Scientist: The target is a DUF982 domain-containing protein from Rhizobium: MSRRYFSRHNEPLDCDDLRRCRLVLDAICAEFGIEQGSEEATRIAAITIELYQQGVRNIGQLKHLVDAARGLDLSEHAISEGPPTQTSA

The starting binder is a nanobody: QVQLVESGGGLVQAGGSLRLSCAASGFTLSYYSTAWFRRAPGKEREFVAAISAIDGRTYYADSVKGRFTISRDHAKNTVSLQMNSLRPEDTAVYYCAAGFYDDDELPRPEAYDYWGQGTRVTVSA

Backbone model:
Amino acid sequence: MSRRYFSRHNEPLDCDDLRRCRLVLDAICAEFGIEQGSEEATRIAAITIELYQQGVRNIGQLKHLVDAARGLDLSEHAISEGPPTQTSA
Amino acid sequence: QVQLVESGGGLVQAGGSLRLSCAASGFTLSYYSTAWFRRAPGKEREFVAAISAIDGRTYYADSVKGRFTISRDHAKNTVSLQMNSLRPEDTAVYYCAAGFYDDDELPRPEAYDYWGQGTRVTVSA
């Protein structure tokens, strides 16, 4: 079955797309000692796929943006003061 | 903490062979595209060979095709360059490089974030 659909933005990920996303995930996890199958690794995978589907297809740029996005999320969560609800996204 | 260290350079007669090795520490080399570049005196750094992290395909500069072979050893976390049928114009400092770059875009030096210090290869007539 062809991986071709209507637009690039809405196309399902093919094997090459998944290989690229997996490479980014694996590189980040290895660099930061993040365990495969962990909640953090799952979160990184979701961010990676989301950015990839938004058009960030260069793996260097993708890794950079995923790393920045995960750092902002962790920083925002760690700095949160008081008892905020988790609906503030 | 990321470090690339080249070895295997030296003096060899034209027609001879050398094998360069590049050992990585602080990261898993197979997650990165890896390449060899070289710089001869008075010339710009030029691409020699690369292995893509995405699919493992190899790329060679026209000047070395059929004579040089790039390979990886996952167990040793190394990339190697087998150089056969050496010519005086192959005389250069050879650099190992690693980067997180898309395959088969031309391997440009700008695509590589990590570089070794280089190993000198001299090919005498």

How does it sit on the target?

Colleague: All structures and effects here are computed predictions, not measurements. Numbering runs sequentially along each chain, without an antibody scheme.

The nanobody meets a mostly helical surface. In CDR1, Y31 rests on target D26, A27 and A30. In CDR2, A53 meets target L23, and I54 lies against target R19, R20 and I59. In CDR3, F100 covers target L23, V24, A27, I59 and K63, while D102 forms a salt bridge with target R20, touches N58 and hydrogen-bonds to the I59 backbone.

Scientist: Could you tell me whether Y32E, F100D and D102Y are likely to hurt the interaction?

Colleague: Yes, they are predicted to hurt it. Binder Y32 has no steady contact to lose, but F100D puts a charge against a largely hydrophobic patch, and D102Y removes the acid paired with target R20. Either could matter, though the mutant has no reliable pose to inspect.

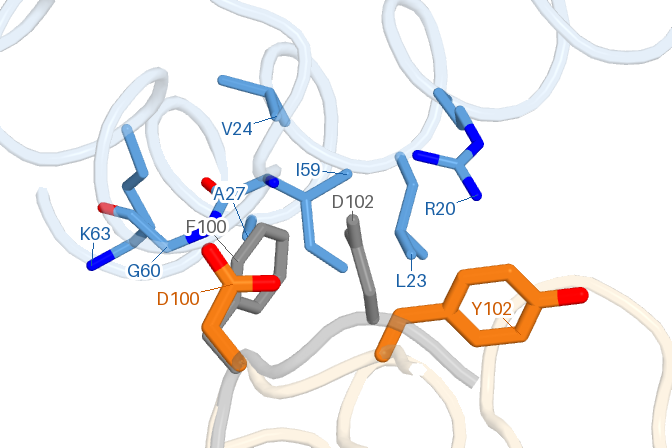
F100D and D102Y are overlaid on the earlier pose, with old side chains gray, new ones orange and target residues, including R20, L23 and I59, blue. Throughout, dashed lines are the polar contacts of just the one model drawn; the description keeps to bonds found in a majority of the models.

Scientist: Characterise the effect of I54Y, Y101L and D102R on binding.

Colleague: Very unfavourable: predicted binding suffers greatly. The mutant cannot be placed with confidence. Binder Y101 only grazes target I59, so likelier causes are the bulky ring at 54 and an arginine at 102 that would face the like charge of target R20.

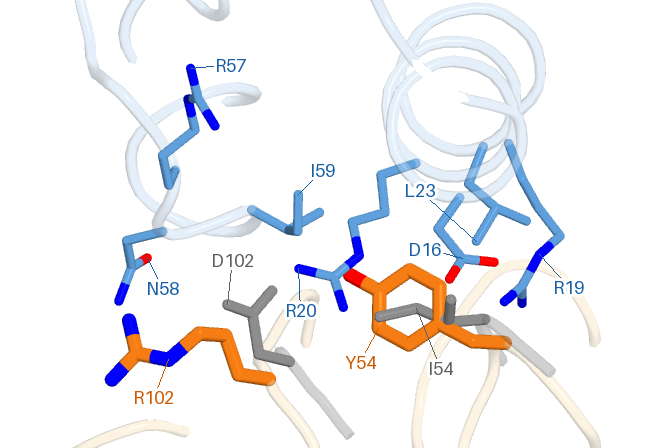
I54Y and D102R are shown with target R19, R20, N58 and I59.

Scientist: I only have budget for mutants that improve binding. Does F100I with D103Y and Y114W qualify?

Colleague: It doesn't; predicted binding falls sharply, and no dependable pose emerges. Binder D103 and Y114, in CDR3, have no steady contacts beforehand. That casts suspicion on F100I, whose short, branched side chain may fit the hydrophobic patch less well than a ring.

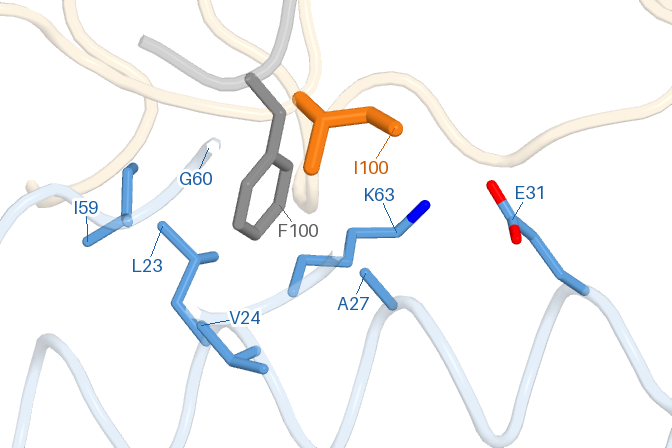
F100I is overlaid on the earlier pose beside target L23, V24, A27 and I59.

Scientist: Are A53I, Y101L and D102E likely to hurt?

Colleague: No, they are predicted to help greatly, and this becomes the best design so far. Binder I53 still meets target L23, L101 grazes I59, and E102 keeps the aspartate's partners. Nearby, binder I54 gains a backbone hydrogen bond with target R19 and loses its packing against R20. Isoleucine may cover L23 more fully, and the longer glutamate may reach its partners more comfortably, but no change is isolated.

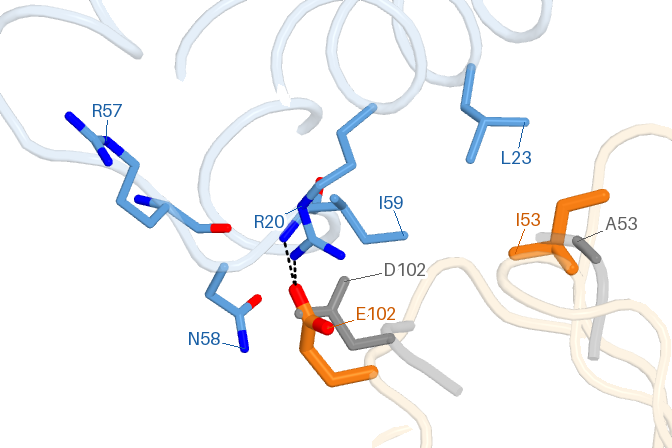
D102E and A53I appear with target R20, L23, N58 and I59, with the old binder overlaid on the new pose.

Scientist: Building on that, how would you characterise I53L, L101M and D113L?

Colleague: Strongly unfavourable in the prediction, with no trustworthy pose. Binder L101 only brushes target I59, as CDR3's D113 does T87 and S88. Leucine's different branching at 53 might suit target L23 poorly, but the contacts don't explain so large a loss.

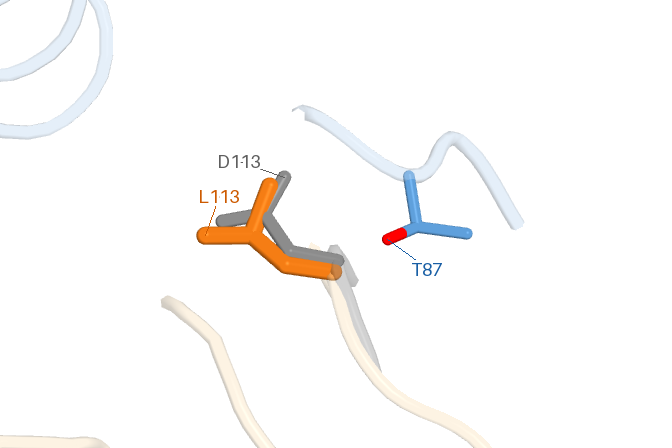
D113L is overlaid on the earlier pose near target T87.

Scientist: Does F100L with E102D and Y112K earn a place in my budget?

Colleague: No; expected binding drops steeply. Binder L100 keeps target V24, I59, K63 and a backbone hydrogen bond with G60, but loses L23 and A27. Binder D102 keeps the salt bridge and hydrogen bond but leaves target N58. In CDR3, position 112 swaps a glancing contact with target S88 for one with H64. The smaller side chains at 100 and 102 plausibly cover too little.

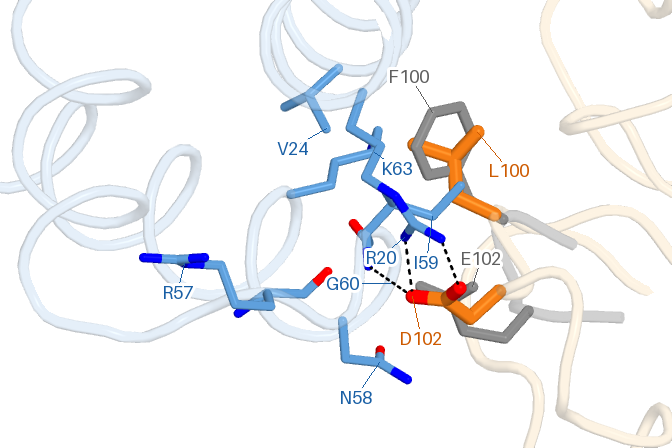
F100L and E102D are shown with target R20, V24, N58, I59 and K63.

Scientist: Would F100I, E110V and Y112T hurt the interaction?

Colleague: Yes, the predicted damage is large, and the pose is uncertain. In CDR3, E110 has no steady partner and Y112 only skims target S88, so losing the F100 ring is again the natural suspect.

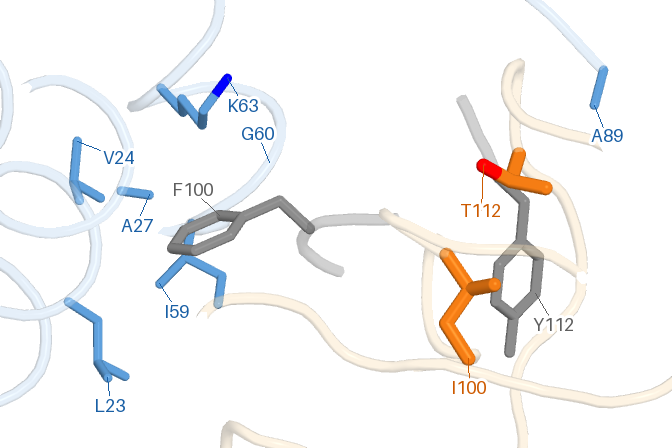
F100I and Y112T are overlaid on the earlier pose with target L23, V24, I59 and A89.

Scientist: Characterise Y32V, I54M and Y114V.

Colleague: Unfavourable: modelled binding suffers. Target E31 loses a hydrogen bond from binder Y32 and a faint contact from Y114. Binder M54 keeps target R19 and I59 and adds R20. Removing both tyrosines or making 54 more flexible could be responsible; the contacts don't settle which.

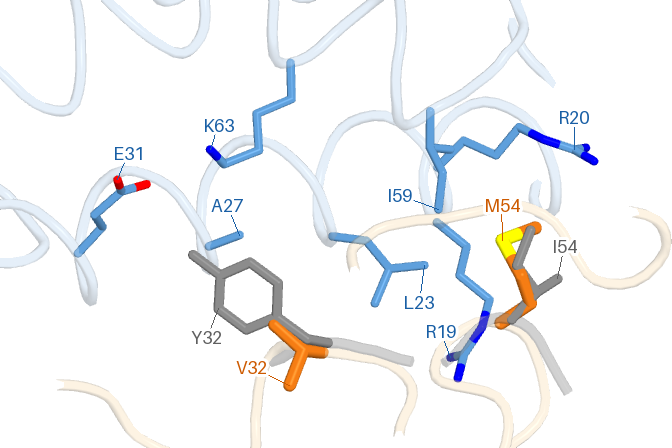
I54M and Y32V are shown with target R19, R20, E31 and I59.

Scientist: Does F100L with L101F and D113L qualify as an improvement?

Colleague: It doesn't; predicted binding goes far down. Binder L100 again loses target L23 and A27, this time along with the G60 backbone bond. Binder F101 merely brushes target I59 and G60, and L113 has no steady contact. A ring next door apparently cannot replace the one at 100.

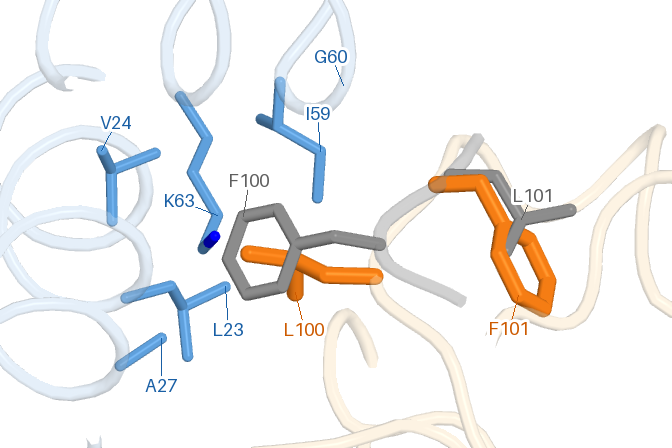
F100L and L101F are shown with target L23, A27, I59 and G60.

Scientist: Could you tell me whether Y32N, R108D and D113K are likely to hurt?

Colleague: No, they are predicted to help, making this the best design so far. Binder N32 gives up the hydrogen bond to target E31, so that bond seems dispensable. CDR3 position 108 has no steady contact either way, and K113 now grazes target E31. Binder I54 regains target R20 and loses its bond with R19. Lysine near an acid may be useful, but these contacts don't clearly explain the gain.

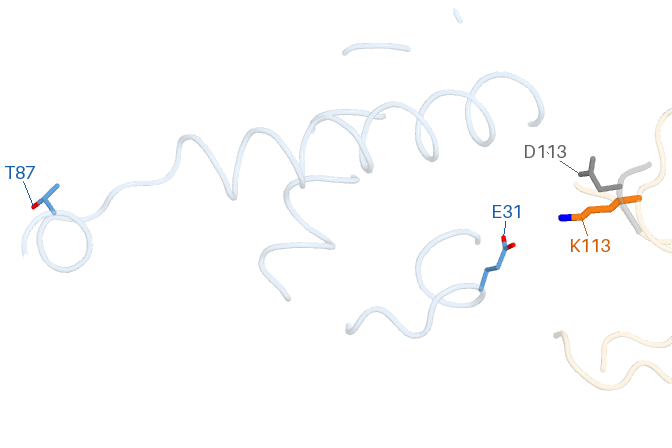
D113K is shown with target E31 and T87.

Scientist: With those carried forward, what is the effect of I53D, I54W and E102L?

Colleague: Very unfavourable: computed binding suffers badly, with no credible pose. Binder D53 would put a charge on target L23, W54 may crowd the surface around R20 and I59, and L102 can make neither of glutamate's polar bonds.

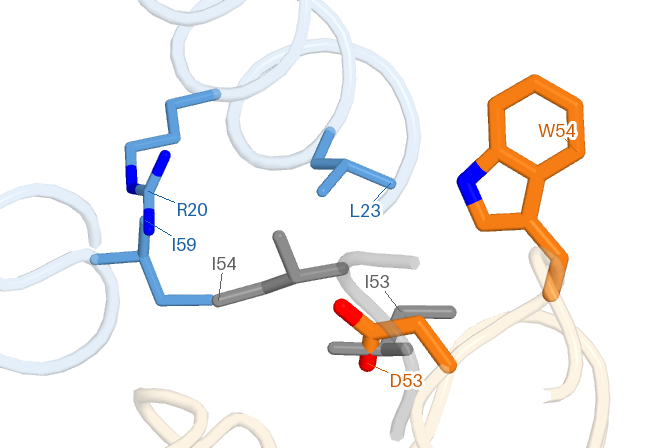
I54W and I53D are overlaid on the earlier pose with target R20, L23 and I59.

Scientist: Is Y31L with L101F and E102S worth my budget?

Colleague: No; predicted binding is much weaker. Binder L31 keeps target D26 but loses A27 and A30, while F101 stays marginal. Binder S102 still bonds to the target I59 backbone but loses the R20 salt bridge and its packing. A hydrogen bond from CDR3's E105 to target N58, present in the best design so far, also goes. Lost coverage and lost charge pairing probably both contribute.

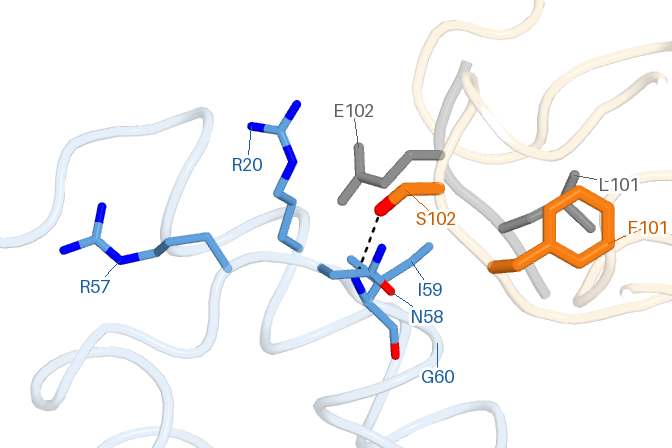
E102S and L101F are shown with target R20, N58, I59 and G60.

Scientist: Are Y31F, F100M and E105T likely to do harm?

Colleague: Yes, a great deal, according to the prediction. Yet binder F31 and M100 touch the same target residues as before. Binder T105 loses the bond to target N58, and binder K113 now sits near the like charge of target K63. Those shifts may matter, as may losing the hydroxyl at 31 or the flat, rigid ring at 100.

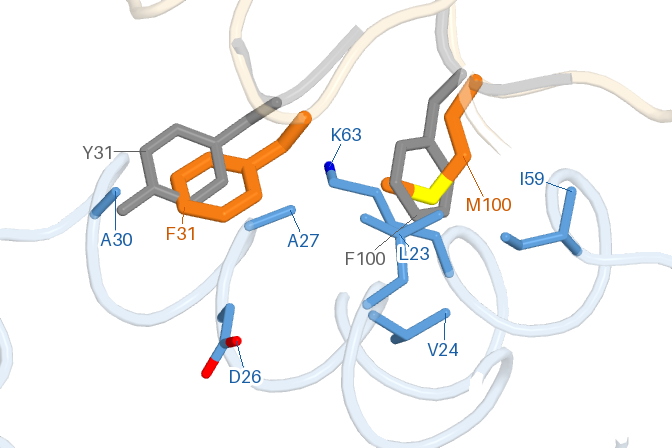
F100M and Y31F are shown with target L23, D26, A27, A30 and K63.

Scientist: Characterise F100N, E105N and K113R.

Colleague: Strongly unfavourable for predicted binding, and the pose is unresolved. A small polar asparagine at 100 seems ill suited to target L23, V24 and I59. E105N may also disturb the bond to target N58, whereas K113R keeps its charge at a marginal contact.

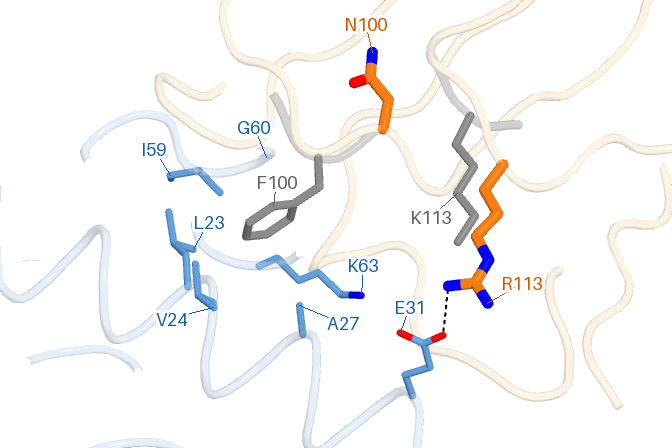
F100N and K113R are shown with target L23, V24, E31 and I59.

Scientist: Does I53W with E102D and E105W qualify for the budget?

Colleague: It doesn't; expected binding falls a long way, without a reliable pose. The tryptophans may be too bulky beside target L23 and N58, and the shorter acid may reach target R20 less comfortably.

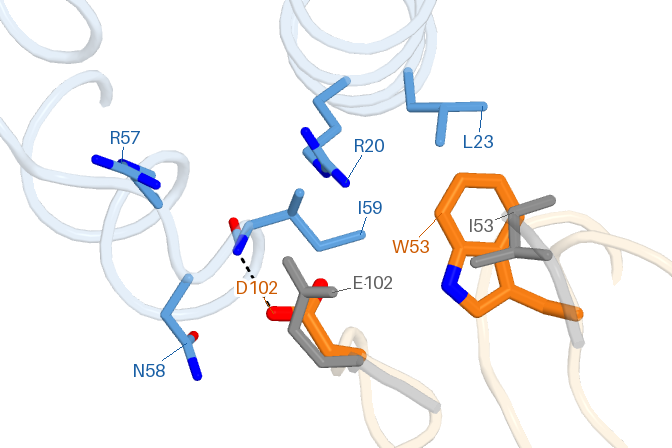
E102D and I53W are shown with target R20, L23, N58 and I59.

Scientist: Would L29F, I54G and K113S hurt?

Colleague: Yes, they are predicted to weaken binding. Binder I54 lies against target R20, L23 and I59, whereas glycine only skims L23. CDR1 position 29 has no steady contact either way, and S113 loses the faint touch on target E31. Lost packing at 54 is the likeliest cause.

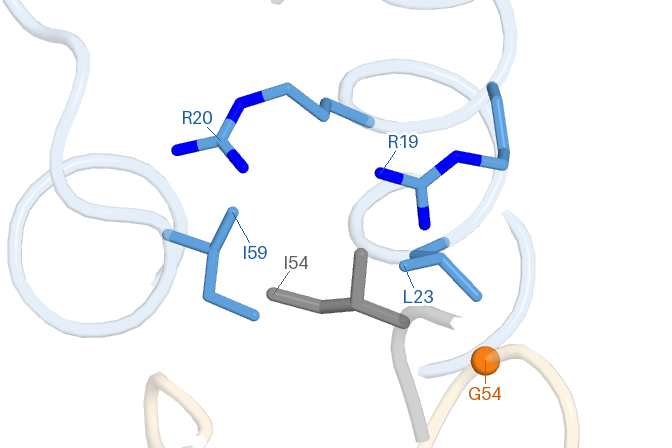
I54G is shown with target R19, R20, L23 and I59.

Scientist: Which design is best overall?

Colleague: The one carrying Y32N, A53I, Y101L, D102E, R108D and D113K. Its predicted binding is far better than the start's, with moderate confidence in the interface. Its sequence is: QVQLVESGGGLVQAGGSLRLSCAASGFTLSYNSTAWFRRAPGKEREFVAAISIIDGRTYYADSVKGRFTISRDHAKNTVSLQMNSLRPEDTAVYYCAAGFLEDDELPDPEAYKYWGQGTRVTVSA

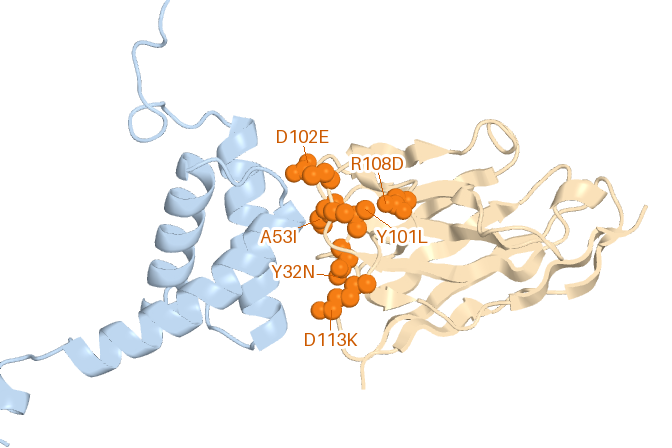
The final complex has the target in pale blue, the binder in pale orange and side chains that differ from the start as orange spheres.

Scientist: So what does this target want from a binder?

Colleague: The predictions favor hydrophobic cover with a polar anchor beside it. That means phenylalanine at binder 100 over target L23, V24, A27, I59 and K63, isoleucines at 53 and 54 around target L23, and tyrosine at 31 along target D26, A27 and A30. Glutamate at binder 102 pairs with target R20 and the I59 backbone, while glutamate at 105 bonds to target N58.

They disfavor replacing the ring at 100 with aliphatic or polar side chains, shortening or removing the acid at 102, and putting large aromatics at 53 or 54, a charge at 53 or glycine at 54. Every mutant combines several changes, so each preference remains an inference.